# Mutating a nanobody against the quinol monooxygenase YgiN

Our target was the quinol monooxygenase YgiN from Bacteroidota: MIQSKENIVITATYQVGEENLPVVLELLRQVQSLSVLESGCMYYQAHQTMENPGEIFLYEIYENEKALNQHRLSQHFQEIVVQQIVPLLQSRNVSILKPII

The starting nanobody, numbered sequentially rather than by an antibody scheme, was: QVQLQESGGGLVQAGGSLRLSCAASGRTDIIKIMGWFRQAPGKEREFVATISWTDDKTYYTDSVKGRFTISRDNAKNTVYLQMNSLKPDDTAVYYCAAGIDSGLDPSSLSAYEYWGQGTQVTVSS

Structure prediction before any mutation:
């Protein structure tokens, strides 16, 4: 999966209240389906923790900084993630990572 | 759900000073960086200065280093841009910008998700 030190890895943890969870999960399905079609997106998967359904973990890999920038400027990032998902979260913690190898 | 409001723009003679303010409202708990971009007529929007809300680290484009100072007031969710020794080339619309992620290139437009409407700064010779 990781192929270069130029690859950018994103991890994110969302906390979502029970009331908003179904909507956030559906919006994440849409974002994931569109993100995996980006030529520079190498991996995109949303996860839900087994013991806490309101805790969501995202793991993403982009080819390089240009690919990450294109993802962040995409319609599905701007209109779904920023405008619809983020307002429904209780908290959001994102790490932007470079491979050590 | 994050709104940004700029103030403090205006007309000033070369060599003068202006202080811009940008107040954030709404879901300000998600903001990680805040800063300023500017756009002169016929040019693309360019990076001016940014401050990180997590560690107060500041970033400046080369042409403003030593003349502009970015600062913030956490109690008011406000960022300031003190602009000294202004030159006609500083004439532009200045936009406040906020990003919800840290660790990105602060000079990149993609690091910022929220934008103000802009305030005009005009420096006459």

Every structure here was computed, and every verdict on binding is a prediction from a modelled interface, not a measurement.

## Asp101 to Glu and Ala111 to Ser

Given Asp101 to Glu and Ala111 to Ser, the nanobody was predicted to bind less readily. In its CDR3 loop, Asp101 had formed salt bridges with the target's Arg72 and Arg92. The longer glutamate kept Arg92 and reached Val94, but let go of Arg72, which Ser111 no longer brushed either. The binder's Arg27 and Ile100 also lost hydrogen bonds to the target. The starting design remained our incumbent, the best so far.

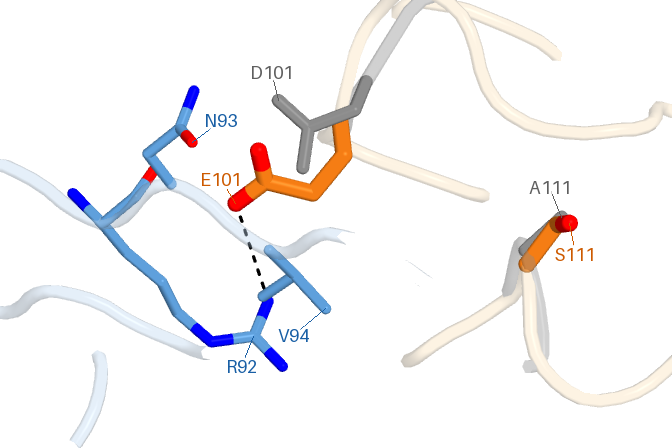
Asp101 to Glu and Ala111 to Ser near target Arg92 and Val94, with the old binder laid onto the new pose, old side chains gray, new ones orange and target residues blue. These views use one predicted model apiece and draw its polar contacts as dashes; some don't hold up in repeat predictions, and the text doesn't count them.

## Asp101 to Tyr and Tyr114 to Gly

Asp101 to Tyr with Tyr114 to Gly made a far worse binder in the prediction. This mutant gave up both the charge that paired with the target's arginines and the CDR3 ring that rested on target Val82. No reliable pose emerged, so we could not say which loss mattered more.

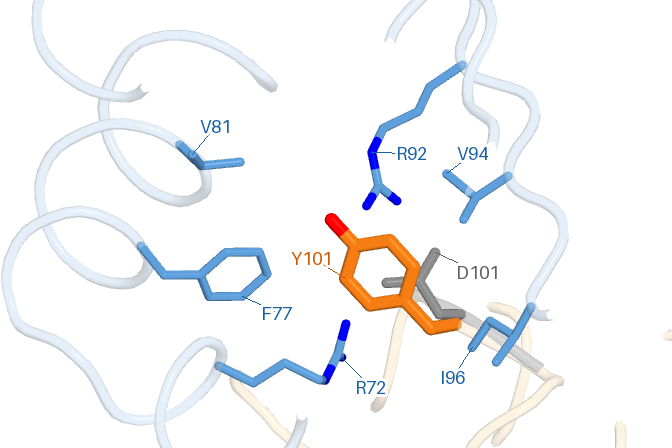
Asp101 to Tyr, laid onto the earlier pose, near target Arg72, Phe77 and Arg92.

## Asp101 to Ala and Tyr114 to Trp

Should the binder carry Asp101 to Ala and Tyr114 to Trp, the model said, its affinity would fall steeply. Again the pose was uncertain. Since position 114 stayed aromatic this time, suspicion fell on the missing carboxylate at 101, although the bulkier tryptophan might also have fitted poorly.

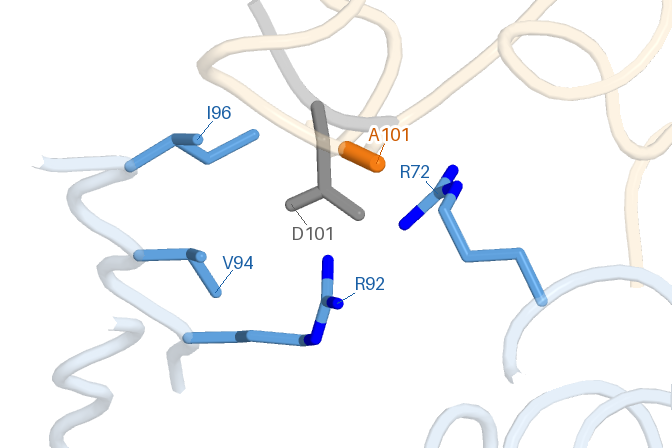
Asp101 to Ala, laid onto the earlier pose, near target Arg72 and Arg92.

## Asp105 to Gly

With Asp105 to Gly, the nanobody was predicted to bind far less readily. This CDR3 aspartate had sat near the target's Glu65, so you might have expected relief from repulsion. Instead the pose shifted. The binder's Glu44 found target Lys66 and its Leu109 found Asn69 and Leu73, but its Arg27 lost target Leu89 and its Ile100 lost Arg92. Perhaps the flexible glycine unsettled the loop.

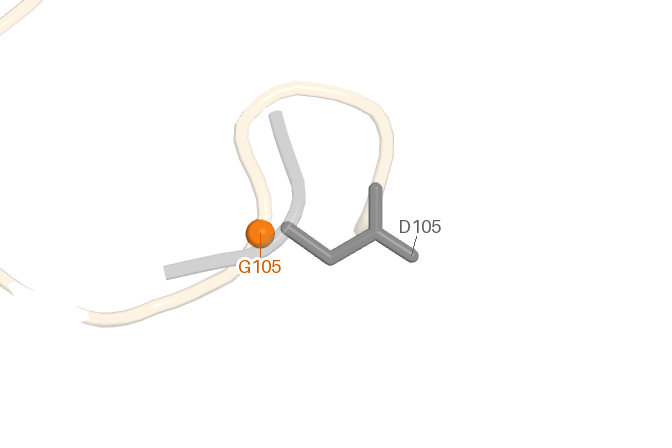
Asp105 to Gly, with the old binder laid onto the new pose and no target residue close enough to draw.

## Gly99 to Ala and Leu104 to Phe

Gly99 to Ala with Leu104 to Phe gave a worse predicted binder. In CDR3, position 99 made no lasting contact either way. Leu104 had lain against the target's Arg72 and Ile96, and phenylalanine extended that to Ile10, Leu68 and Val94. Yet the binder's Arg27 and Ile100 lost their holds on the target, which may have outweighed the broader hydrophobic contact.

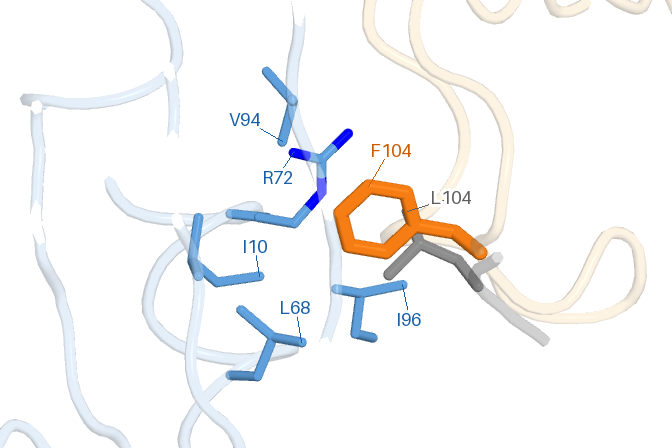
Leu104 to Phe among target Ile10, Leu68, Arg72, Val94 and Ile96.

## Gly103 to Ile

Were the binder to carry Gly103 to Ile, its affinity was expected to fall. The CDR3 glycine had only grazed the target's Ile96, whereas isoleucine packed against it. That hydrophobic pairing did not explain the decline; possibly the loop needed a backbone shape that glycine adopts more easily.

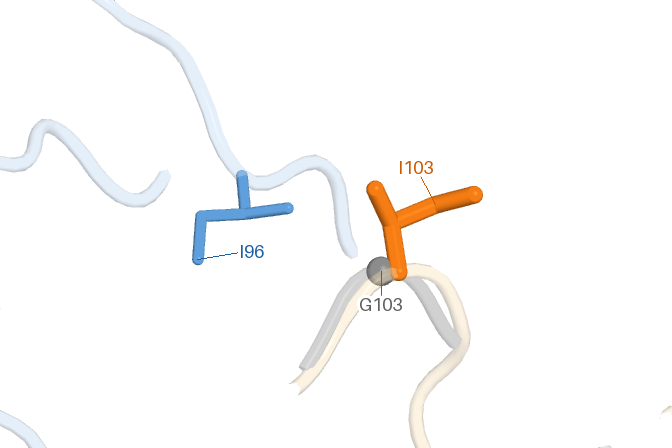
Gly103 to Ile beside target Ile96.

## Ser110 to Gln

Carrying Ser110 to Gln, the nanobody bound far less readily in the model. This CDR3 serine had nestled against the target's Asn69 and Leu73, hydrogen bonding to Asn69 and, through a backbone bond, to Arg72. The mutant had no dependable pose, suggesting too little room for glutamine against that helix.

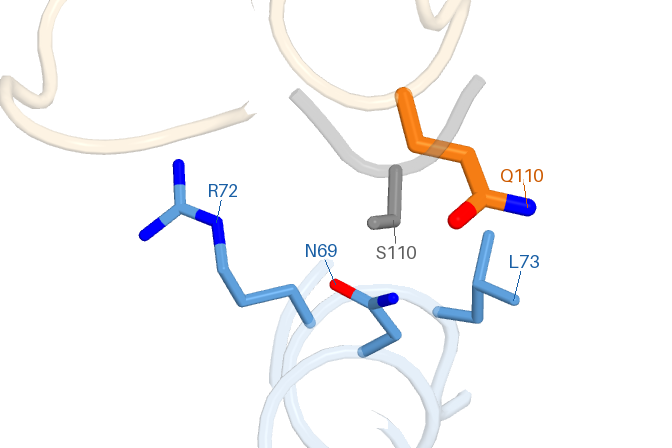
Ser110 to Gln near target Asn69, Arg72 and Leu73.

## Ser52 to Arg and Asp101 to Glu

Ser52 to Arg with Asp101 to Glu yielded a worse computed binder. Position 52, in CDR2, stayed clear of the interface. Glu101 once more engaged the target's Arg92 and Val94 while abandoning Arg72, and the binder's Ile100 lost its backbone bond to Arg92. The repeat suggested that length mattered at 101 as well as charge. The starting design was still the incumbent.

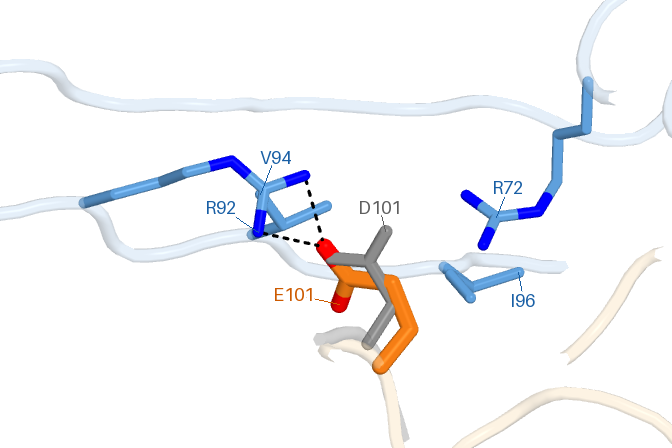
Asp101 to Glu near target Arg72, Arg92 and Val94.

## Ile100 to Leu and Ser108 to Arg

Should the binder carry Ile100 to Leu and Ser108 to Arg, the model said, its affinity would rise. Both lay in CDR3. Ser108 had merely brushed the target's Asn69, but arginine formed a salt bridge with Glu65. Leu100 gave up isoleucine's packing and backbone bond with target Arg92, only skimming that residue and Val86.

The pose also shifted. The binder's framework came in, Glu44 pairing with target Lys66 and Arg45 leaning on Leu73, while its Asp101 left Arg72 and its Arg27 left Leu89. The new charge pairs plausibly paid for those losses, though neither mutation was tested alone. This mutant became the incumbent.

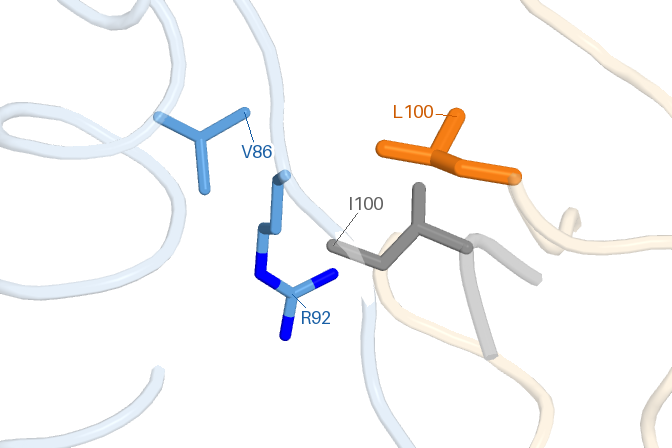
Ile100 to Leu near target Val86 and Arg92.

## Leu104 to Phe and Leu109 to Ile

Given Leu104 to Phe and Leu109 to Ile, the incumbent was predicted to bind far less readily. Phe104 added the target's Val94 to its contact with Ile96, and Ile109, also in CDR3, kept leucine's partners, Asn69 and Leu73. But packing slipped elsewhere: binder Glu44 from target Lys66, Arg45 from Leu73, and Ser110 from Arg72. The altered shapes may have kept the nanobody from seating against the helix.

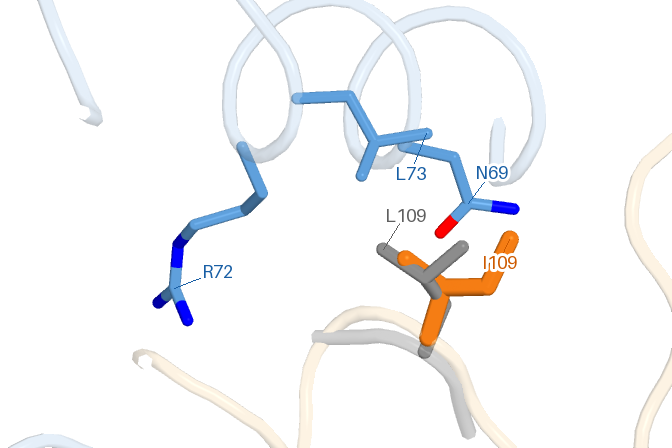
Leu109 to Ile near target Asn69, Arg72 and Leu73.

## Asp56 to Gly and Glu113 to Asp

Asp56 to Gly with Glu113 to Asp produced a better predicted binder. Position 56, in CDR2, had no steady contact before or after. In CDR3, Asp113 retained glutamate's salt bridge with target Arg92 and its backbone hydrogen bond with Gln78, though not its packing on Arg92. A shorter acid might hold that bridge with less flexibility to lose, but the contacts did not settle the credit. Both mutations entered the incumbent.

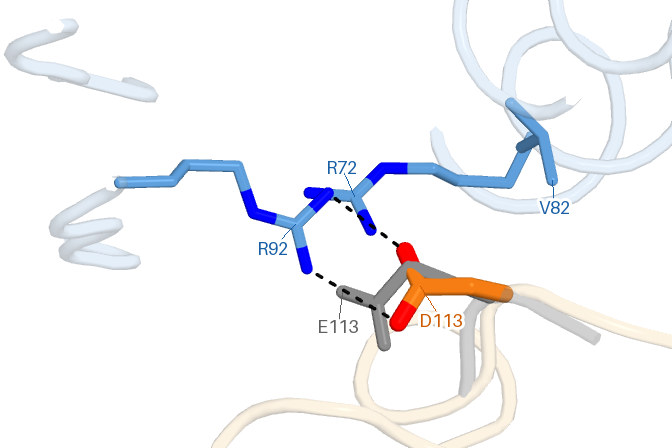
Glu113 to Asp near target Arg72, Val82 and Arg92.

## Asp113 to Leu

Were the binder to carry Asp113 to Leu, its affinity was expected to plunge. Leucine found hydrophobic company in the target's Phe77 and Val82, but forfeited the Arg92 salt bridge and the Gln78 hydrogen bond. This single mutation argued that the polar links were worth more than the packing.

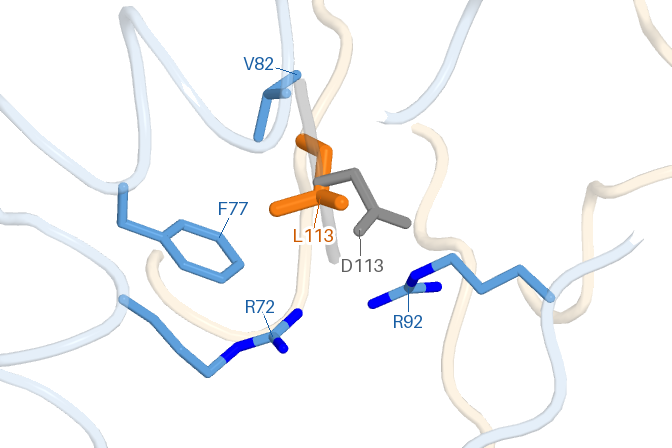
Asp113 to Leu near target Phe77, Val82 and Arg92.

## Trp53 to Arg and Ser110 to Gly

With Trp53 to Arg and Ser110 to Gly, the nanobody was predicted to bind about as before. Position 53, in CDR2, made no regular contact. Gly110 kept the backbone bond to target Arg72 but lost serine's packing on Leu68 and Arg72, while the binder's Asp101 picked up target Val94. The serine hydroxyl seemed dispensable in this pose. We kept the incumbent.

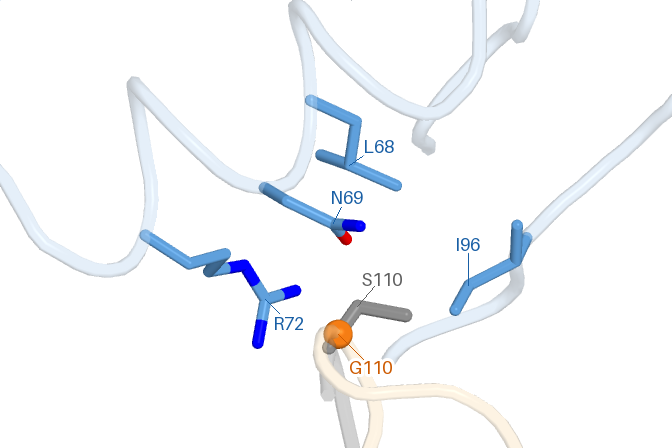
Ser110 to Gly near target Leu68, Asn69 and Arg72.

## Ser110 to Ala

Ser110 to Ala made a better binder in the model. Alanine preserved both the packing on the target's Leu68 and Arg72 and the backbone bond to Arg72. A methyl group probably suited this tight spot, offering contact that glycine lacked without burying a hydroxyl or demanding glutamine's room. This mutant took over as incumbent.

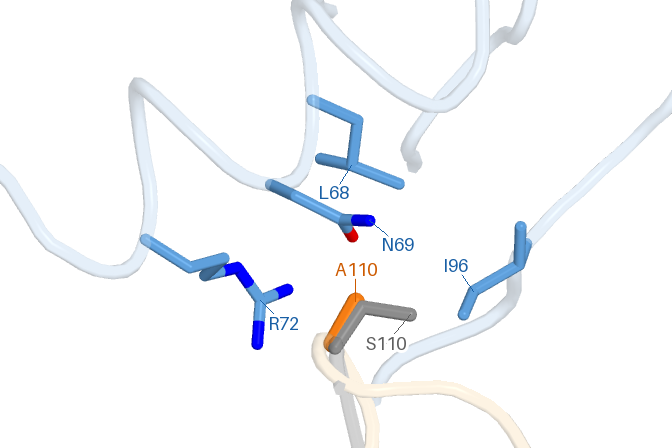
Ser110 to Ala near target Leu68, Asn69 and Arg72.

## Ala110 to Ser and Asp113 to Glu

Should the binder revert through Ala110 to Ser and Asp113 to Glu, the model said, its affinity would fall. Ser110 matched alanine's contacts. Glu113 kept the target's Gln78, Val82 and Arg92 and added packing on Arg92, but the binder's Asp101 lost its own bridge to that arginine. The longer acid may have crowded it out, although serine alone could have explained the decline.

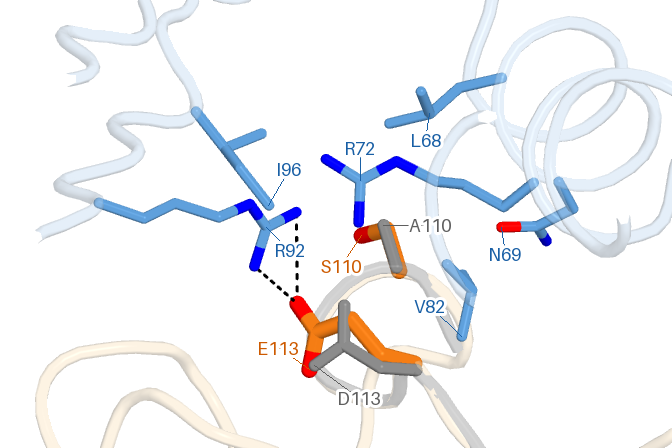
Ala110 to Ser and Asp113 to Glu near target Leu68, Arg72, Val82 and Arg92.

## Ala110 to Ser and Asp113 to Gly

Carrying Ala110 to Ser and Asp113 to Gly, the nanobody was predicted to bind far less readily. Serine again kept alanine's contacts. Gly113 held the backbone bond with target Gln78 but lost Val82 and the Arg92 salt bridge. Only position 113 separated this mutant from the previous one, so the steeper drop pointed to the missing acidic side chain.

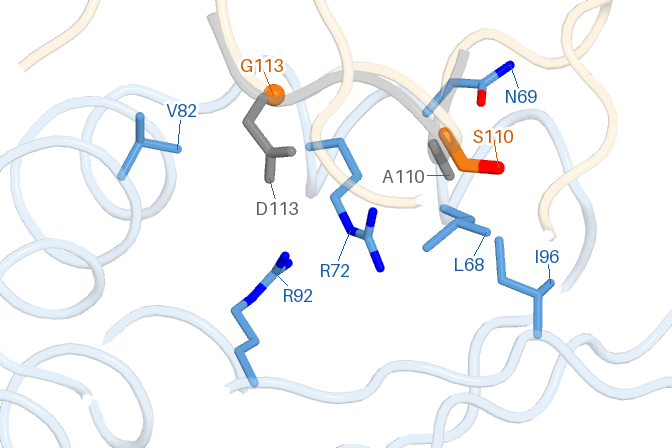
Ala110 to Ser and Asp113 to Gly near target Leu68, Arg72, Val82 and Arg92.

## Leu100 to Phe and Arg108 to Lys

Leu100 to Phe with Arg108 to Lys gave a worse predicted binder. Phenylalanine pressed on the target's Val86 and Arg92, which leucine had only skimmed, and lysine kept the salt bridge with Glu65. Nothing in those contacts accounted for the decline, and the incumbent stood.

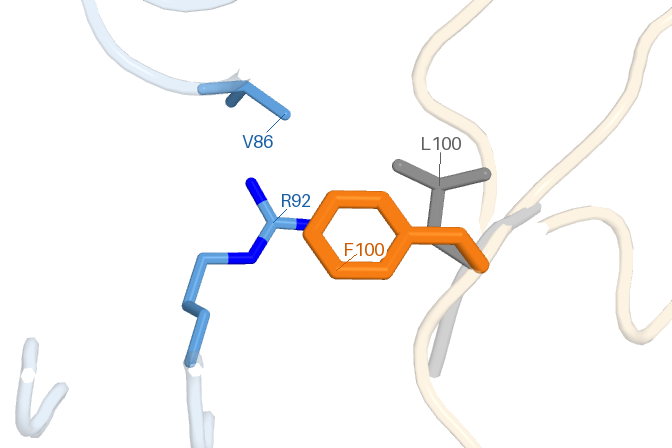
Leu100 to Phe near target Val86 and Arg92.

## The resulting design

The best design overall carried Asp56 to Gly, Ile100 to Leu, Ser108 to Arg, Ser110 to Ala and Glu113 to Asp. It was predicted to bind far better than the start, with a confidently modelled interface.

Its sequence was: QVQLQESGGGLVQAGGSLRLSCAASGRTDIIKIMGWFRQAPGKEREFVATISWTDGKTYYTDSVKGRFTISRDNAKNTVYLQMNSLKPDDTAVYYCAAGLDSGLDPSRLAAYDYWGQGTQVTVSS

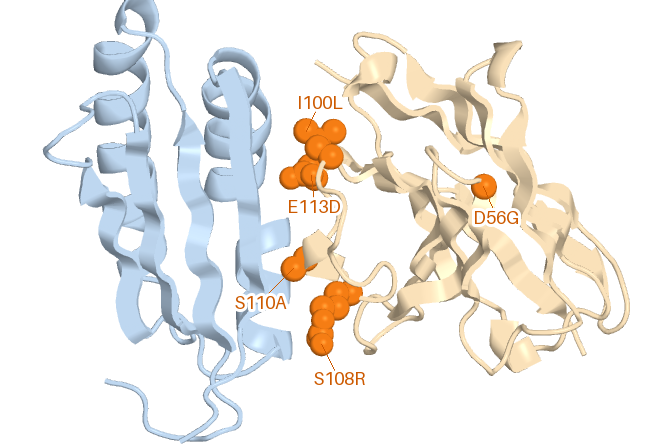
The final complex, with the target pale blue, the binder pale orange and side chains that differ from the start as orange spheres.

## What this target wanted

So what should you take away? The predictions favored complementary charges, with CDR3 doing most of the work. The target's Arg92 paired with aspartates at binder positions 101 and 113, the evidence for an acid being clearest at 113. Target Glu65 paired with the binder's Arg108, and target Lys66 with framework Glu44.

Between those charges, the models preferred a close fit. A small, nonpolar Ala110 sat against target Leu68 and Arg72. The binder's Leu109, Arg45 and Trp115 covered target Leu73, its Leu104 lay on Val94 and Ile96, and its Tyr114 rested on Val82.

The predictions went against removing either aspartate's charge, putting glutamine at 110, or replacing Gly103 with isoleucine or Asp105 with glycine. Phenylalanine at 100 or 104 also fared poorly, though always alongside another mutation. Extra hydrophobic contact repeatedly failed to raise predicted affinity; the models favored side chains that kept the salt bridges and fitted the space available.